Our target was a carboxypeptidase-like protein from Flavobacteriaceae, possibly just one domain of it: MRYLTVLVFILFSGFCFSQNNGSIQGIVLDGEINDEPLMYANVFIEGTTVASSSDENGLFYFQNLADGNYTLVYSFAGYETKKLNVKVASSQKTSVSVSLSARTISFTDSSSLIKSEKGKD

Our starting binder was this nanobody: QVQLQESGGGLVQAGGSLRLSCAASGRTAILIAMGWFRQAPGKEREFVAAIETLDNKRYDADSVKGRFAISRDNAKNTVYLQMNSLKPEDTAVYYCAAGRTGTGVDTAGEYDYWGQGTQVTVSS

Structure prediction before any mutation:
Amino acid sequence: MRYLTVLVFILFSGFCFSQNNGSIQGIVLDGEINDEPLMYANVFIEGTTVASSSDENGLFYFQNLADGNYTLVYSFAGYETKKLNVKVASSQKTSVSVSLSARTISFTDSSSLIKSEKGKD
Amino acid sequence: QVQLQESGGGLVQAGGSLRLSCAASGRTAILIAMGWFRQAPGKEREFVAAIETLDNKRYDADSVKGRFAISRDNAKNTVYLQMNSLKPEDTAVYYCAAGRTGTGVDTAGEYDYWGQGTQVTVSS
Repeated sequence: MRYLTVLVFILFSGFCFSQNNGSIQGIVLDGEINDEPLMYANVFIEGTTVASSSDENGLFYFQNLADGNYTLVYSFAGYETKKLNVKVASSQKTSVSVSLSARTISFTDSSSLIKSEKGKD
Repeated sequence: QVQLQESGGGLVQAGGSLRLSCAASGRTAILIAMGWFRQAPGKEREFVAAIETLDNKRYDADSVKGRFAISRDNAKNTVYLQMNSLKPEDTAVYYCAAGRTGTGVDTAGEYDYWGQGTQVTVSS
């Protein structure tokens, strides 16, 4: 008699209840205007569809987050995109600040801008 | 660039009160946490109290709980430490600190900016 035992173990990730009660609170600042609050900045969690935007006070929020490291991607039209890592722990709010700066426009590619404008006429 | 300036230190008798102020200047909008640490001679720097700037959540060390209170004036970028029922063991140099994250507010290494310190001496 030969016994071939194939045990399929479901990896126990559900034994420890995953706590989705971490949160991120932050402020987006306009580095071009003396770090005044930057409204309408987009903030999303890289690799996910979870997104938020800054309000009239520059504030944004993410709630119901599991423990882990998150990469926040901050964008605003005409500004350089920033990525910042944030660590989230259960039952804790993590607070962060970021200052965004305007993208420097190079005139080395001005011919393509002129073509695009003429094409719309 | 943030600069911190403490004031309000001095000599006070045990049981007395003292109020410290810390004025922040420069790029203060990036600050998420402001707090106080203290260092007595021959001892390591220890956490006293902190406040988060976005929601004014307050933290205090067990050694000062019920005696010290931190508060903030948003318009002036100024943090205050009200110290009541002072004891000789509260004698130390008090340092204002400010940081860009609210993680580990009781940990000195999490703070990016430091003041020069103000002496508090409590006589028995």

Residues are numbered sequentially along each chain, with no antibody scheme. The structures and binding outcomes you will hear about were all computed, and none was measured.

The site lay mostly on the target's strands, at Q25 to I27, L29, L59, N85 to K87, K93 to S97 and S99, with D35 in a loop. In the binder's CDR1, R27 formed a salt bridge with target D35 and a hydrogen bond to S99, while A29, I30 and I32 supplied nonpolar contacts. In CDR2, E52 and D55 paired with target K93, and L54 lay against the strands. In CDR3, G102 bonded backbone to backbone with target S95. Each step was compared with the best design so far, which I'll call the reference.

We began with L54T in CDR2, which rendered the binder far less potent in the prediction. The leucine had rested against target Q25, G26, I27 and L59, and with threonine no reliable binding arrangement emerged. A shorter, more polar side chain probably could not cover that patch. The starting design remained the reference.

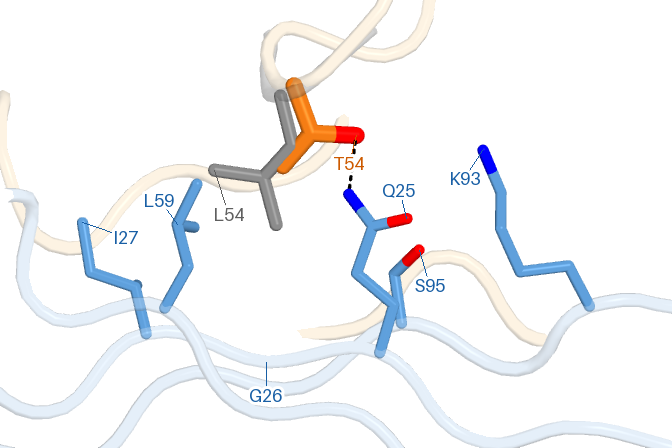
L54T near target Q25, G26, I27, L59, K93 and S95, with the old side chain gray, the new one orange and target residues blue. Only one of the repeated predictions is pictured each time, with dashes for its possible hydrogen bonds; the discussion ignores those that don't recur across predictions.

With R100K and T101S introduced in CDR3, predicted affinity rose. R100 had only grazed target V96 and S97, whereas K100 made a backbone-to-backbone hydrogen bond with S97. Position 101 stayed in light contact, now with target V96 as well as S95. Since the new bond used no side-chain atoms, the pair may have helped the loop settle against the strand, though neither mutation can be credited alone. This became the reference.

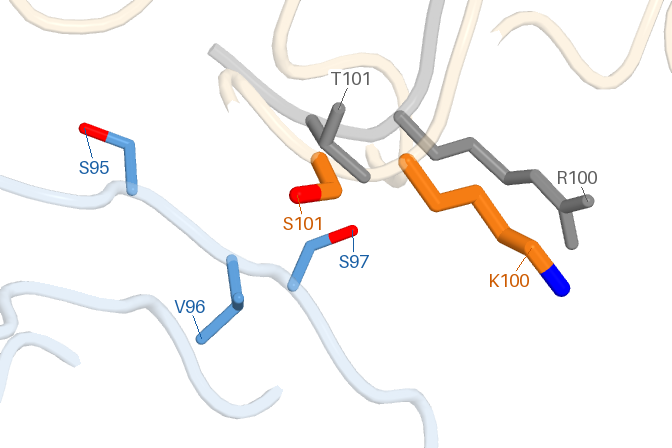
R100K and T101S beside target S95, V96 and S97.

The next variant, A29I in CDR1 with T103D in CDR3, was predicted to bind far less avidly than the reference. A29 had been brushing target L29 and D35, and T103 had leaned on K87. You might expect an aspartate to suit that lysine, but the complex could not be modelled with confidence, and this step could not tell us which mutation was responsible. We kept neither.

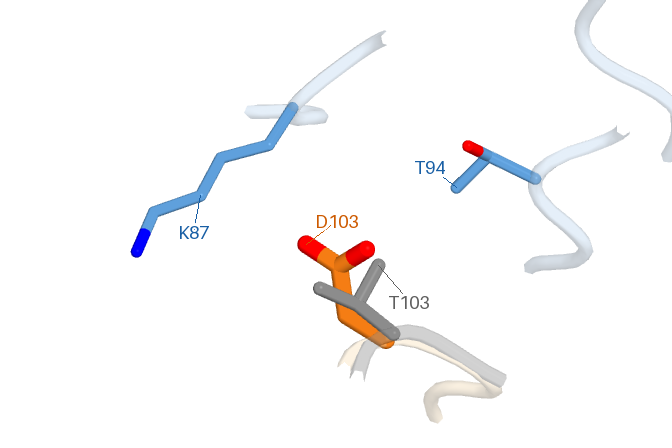
T103D near target K87 and T94, with the variant overlaid on the earlier design's pose.

Then came D55V in CDR2 and S101N in CDR3, and predicted affinity worsened sharply. D55 had made a salt bridge with target K93, and S101 had lightly touched S95 and V96. The variant had no dependable pose. Valine cannot pair with a lysine's charge, which offered one explanation, although the larger asparagine may also have mattered. Both were dropped.

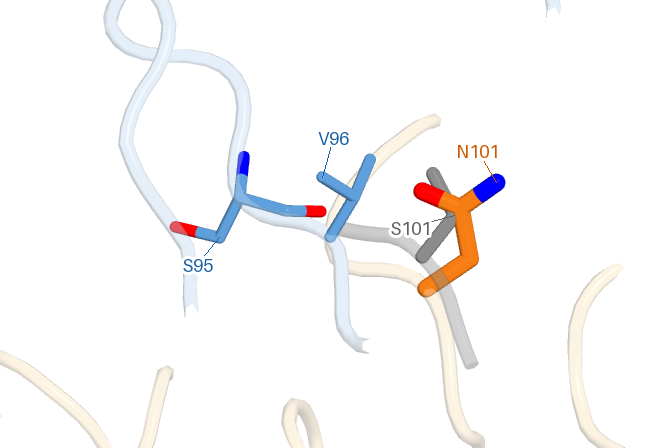
S101N beside target S95 and V96.

I32N, in CDR1, left the binder far less potent by prediction. The isoleucine had lain across target S95, V96 and S97, and with asparagine the binding position became uncertain. The two side chains are not very different in size, so I would suspect the loss of nonpolar surface against the strand. I32 stayed.

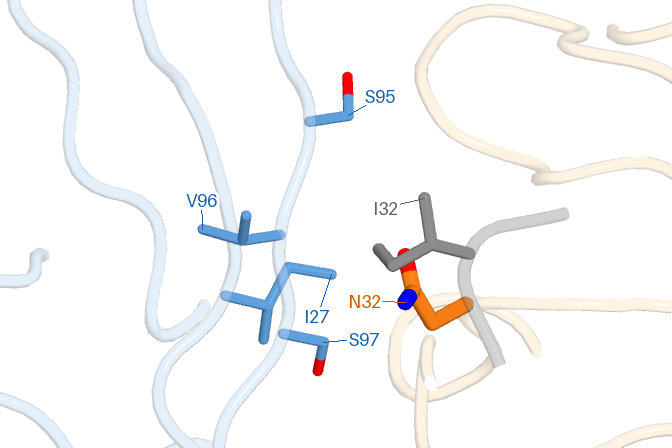
I32N with target I27, S95, V96 and S97.

With D55S introduced, computed affinity fell steeply. Here we did have a pose to inspect. The salt bridge to target K93 was gone, the serine merely grazed Q25, and binder E52 lost its hydrogen bond to target S95. That suggested the aspartate was supporting the wider CDR2 contact as well as supplying a charge. The reference stood.

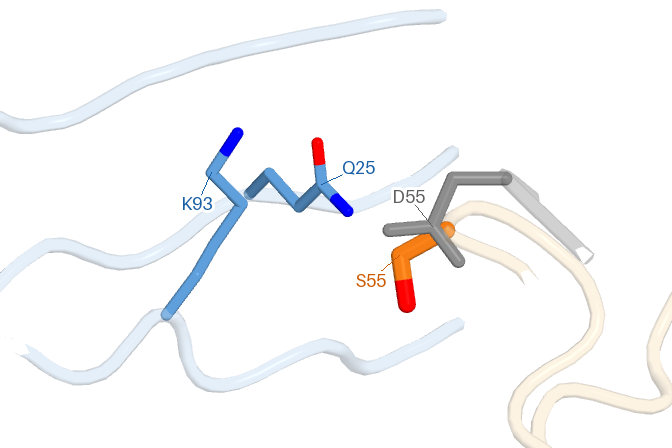
D55S near target Q25 and K93.

The S101D variant was expected to bind less avidly than the reference. The serine had only skimmed target S95 and V96, while the aspartate pressed against V96. Closer contact, then, was no guarantee of a gain. Setting a carboxylate against a valine probably cost it water without offering a polar partner in return. We kept the serine.

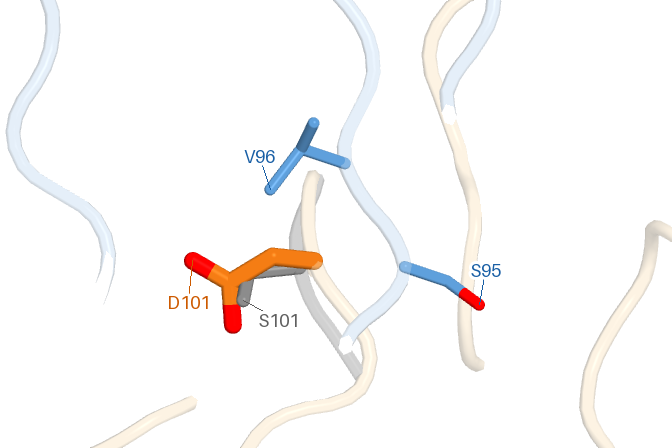
S101D beside target S95 and V96.

Next was A29I on its own, and predicted affinity worsened greatly. Alanine's light contact with target L29 and D35 gave way to a complex with no trustworthy pose. Perhaps the branched side chain lacked room, or disturbed the shape of CDR1. Either way, A29I was sufficient to account for the earlier loss alongside T103D, leaving that aspartate's own effect unknown. A29 stayed.

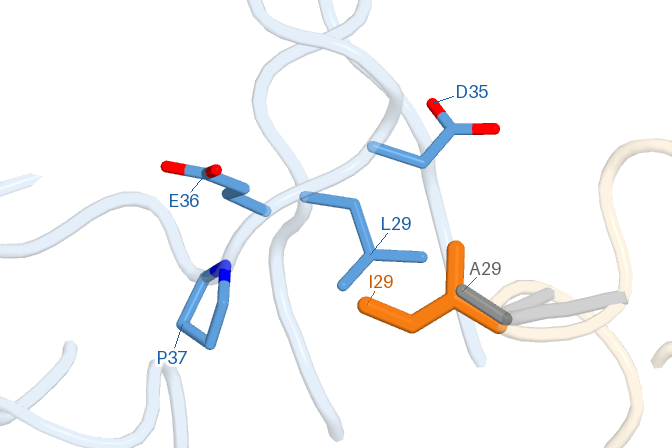
A29I near target L29, D35, E36 and P37, with the variant overlaid on the earlier design's pose.

I32S with S101T rendered the modelled binder far less potent. The first removed the isoleucine that covered target S95 to S97, and the second restored the original threonine at the margin of that contact. No convincing pose remained. The result agreed with I32N in suggesting that polar residues suit position 32 poorly, but the threonine's share could not be separated. Neither was carried forward.

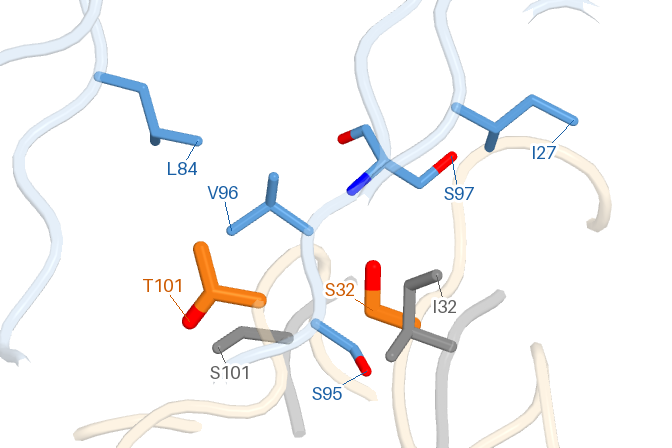
I32S and S101T with target I27, L84, S95, V96 and S97.

With R27M in CDR1 and G102Q in CDR3, predicted affinity fell. R27 had bonded to both target D35 and S99, whereas methionine just brushed D35. Q102 preserved the glycine's backbone bond with target S95. Meanwhile, binder E52 traded its hydrogen bond to S95 for a salt bridge with K93, an interaction the reference lacked, and binder L54 gained contact with target G26 and I27. Losing the arginine's bonds seemed the likeliest cost, though it was not tested alone. The reference was unchanged.

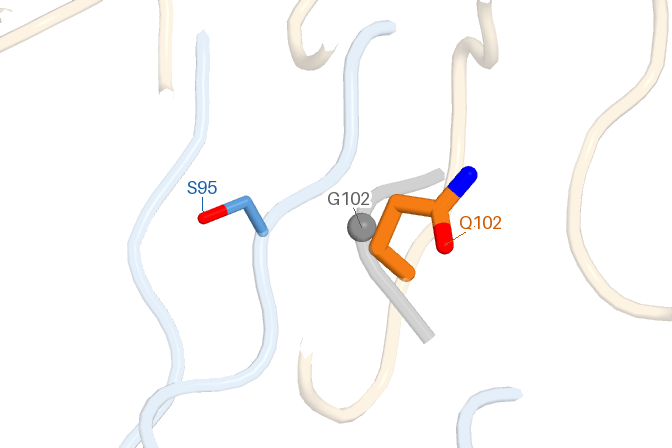
G102Q beside target S95.

The variant with D55N and T103V was expected to bind much less avidly than the reference. D55 had paired with target K93 and T103 had rested on K87, and now the binder could not be placed reliably. Asparagine keeps roughly the shape of aspartate without its charge, so this fitted a preference for an acid at 55, although the valine may have contributed. We discarded both.

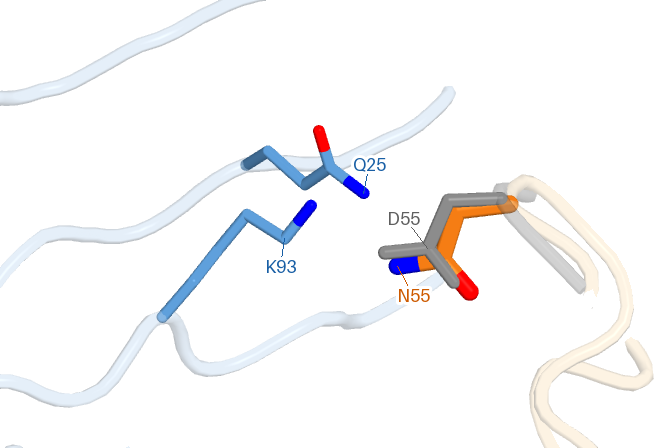
D55N near target Q25 and K93, with the variant overlaid on the earlier design's pose.

We then had I32M with G102R, and predicted affinity dropped heavily. Both positions had met the same target strand, I32 through its side chain along S95 to S97 and G102 through its backbone at S95. The resulting pose was too uncertain to read. Methionine is nonpolar but lacks isoleucine's compact branching, and arginine adds bulk and positive charge, so either could have spoiled the fit. Neither was kept.

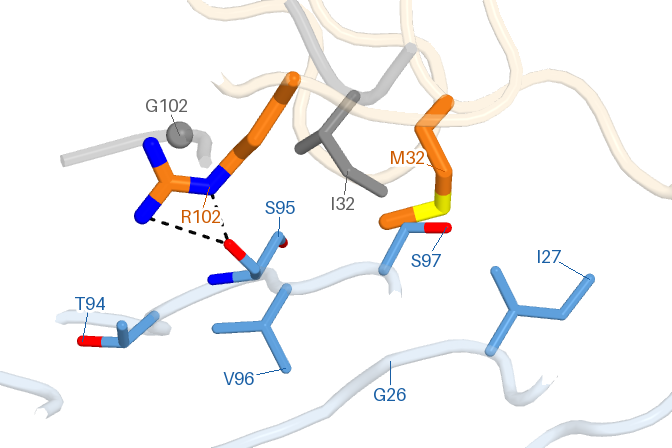
I32M and G102R with target G26, I27 and T94 to S97.

L31Y, in CDR1, made the binder far less potent in the prediction. The leucine had scarcely touched target S97, yet the tyrosine variant yielded no credible pose. The contacts did not explain this, though L31 may have helped shape the loop that presents its neighbours I30 and I32. The leucine stayed.

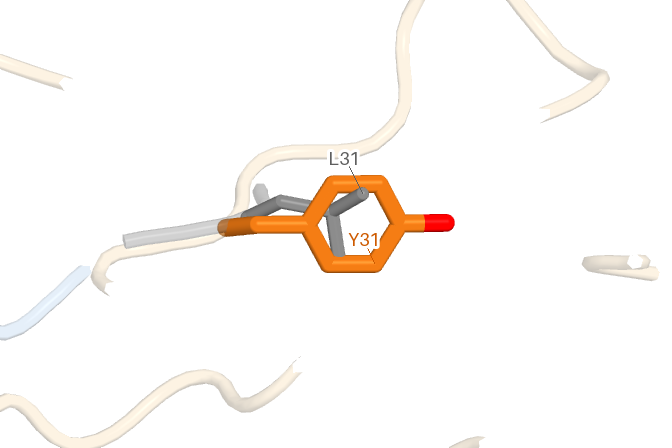
L31Y overlaid on the earlier design's pose, with no target residue close enough to be drawn.

With T103E introduced in CDR3, predicted affinity rose. Threonine had simply rested on target K87. Glutamate kept that contact, added one with T94, and made a hydrogen bond to the backbone of K87. Notice that the modelled bond went to the backbone, with no salt bridge to the lysine, so the benefit plausibly came from a side chain long enough to reach that strand with an acceptor. This became the reference.

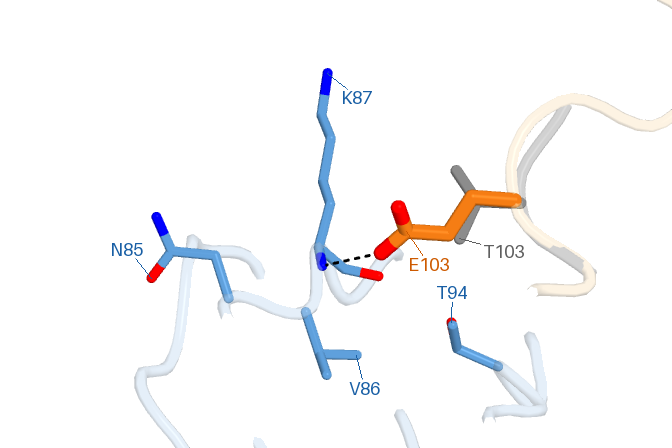
T103E with target N85, V86, K87 and T94.

The variant adding E52D in CDR2 and G102S in CDR3 was predicted to bind more avidly than that reference. The shorter D52 kept the hydrogen bond to target S95. S102 retained the glycine's backbone pairing with S95, added another hydrogen bond to its backbone, and nestled against it. Binder S101 also gained a bond to that backbone.

There were trades as well. Binder D55 exchanged its salt bridge with target K93 for a hydrogen bond to Q25, binder K100 lost a hydrogen bond to target S97 while retaining their backbone pairing, and binder E103 lost contact with target T94. The denser bonding around S95 may have outweighed these losses, but neither mutation was isolated. Both were carried forward.

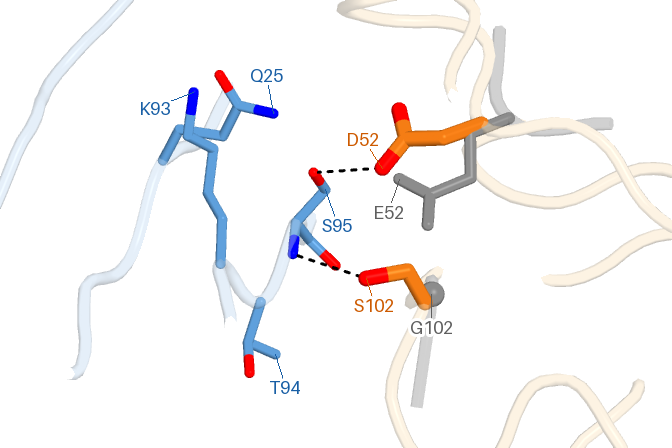
G102S and E52D with target Q25, K93, T94 and S95.

That gave the best design overall, carrying E52D, R100K, T101S, G102S and T103E, with a confidently modelled interface and far better predicted binding than the start: QVQLQESGGGLVQAGGSLRLSCAASGRTAILIAMGWFRQAPGKEREFVAAIDTLDNKRYDADSVKGRFAISRDNAKNTVYLQMNSLKPEDTAVYYCAAGKSSEGVDTAGEYDYWGQGTQVTVSS

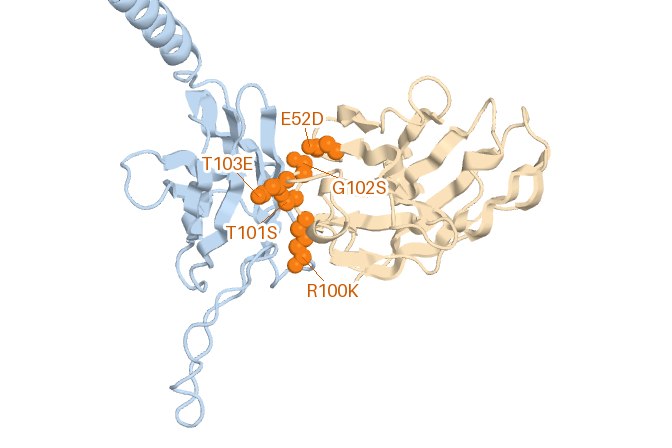
The whole final complex, with the target pale blue, the binder pale orange and side chains that differ from the start as orange spheres.

So what did this target want? The predictions favored a binder gripping the target strand from S95 to S97, with branched, nonpolar I32 lying across it and CDR3 bonding to its backbone. In that loop they favored K100, small hydroxyl side chains at 101 and 102, and a glutamate at 103 reaching the backbone of target K87, although only the glutamate's benefit was shown alone.

In CDR2, they favored leucine at 54 against target Q25 and G26, an acid at 52 bonding to S95, and aspartate at 55, whose partner could be either K93 or Q25. In CDR1, the best design kept R27 for target D35 and S99, and I30 against target L29 and bonded to S97.

The predictions argued against polar replacements at binder positions 32 and 54, removing the acid at 55, and placing one at 101. They also disfavored isoleucine at 29 and tyrosine at 31, where even residues that hardly met the target proved costly to enlarge.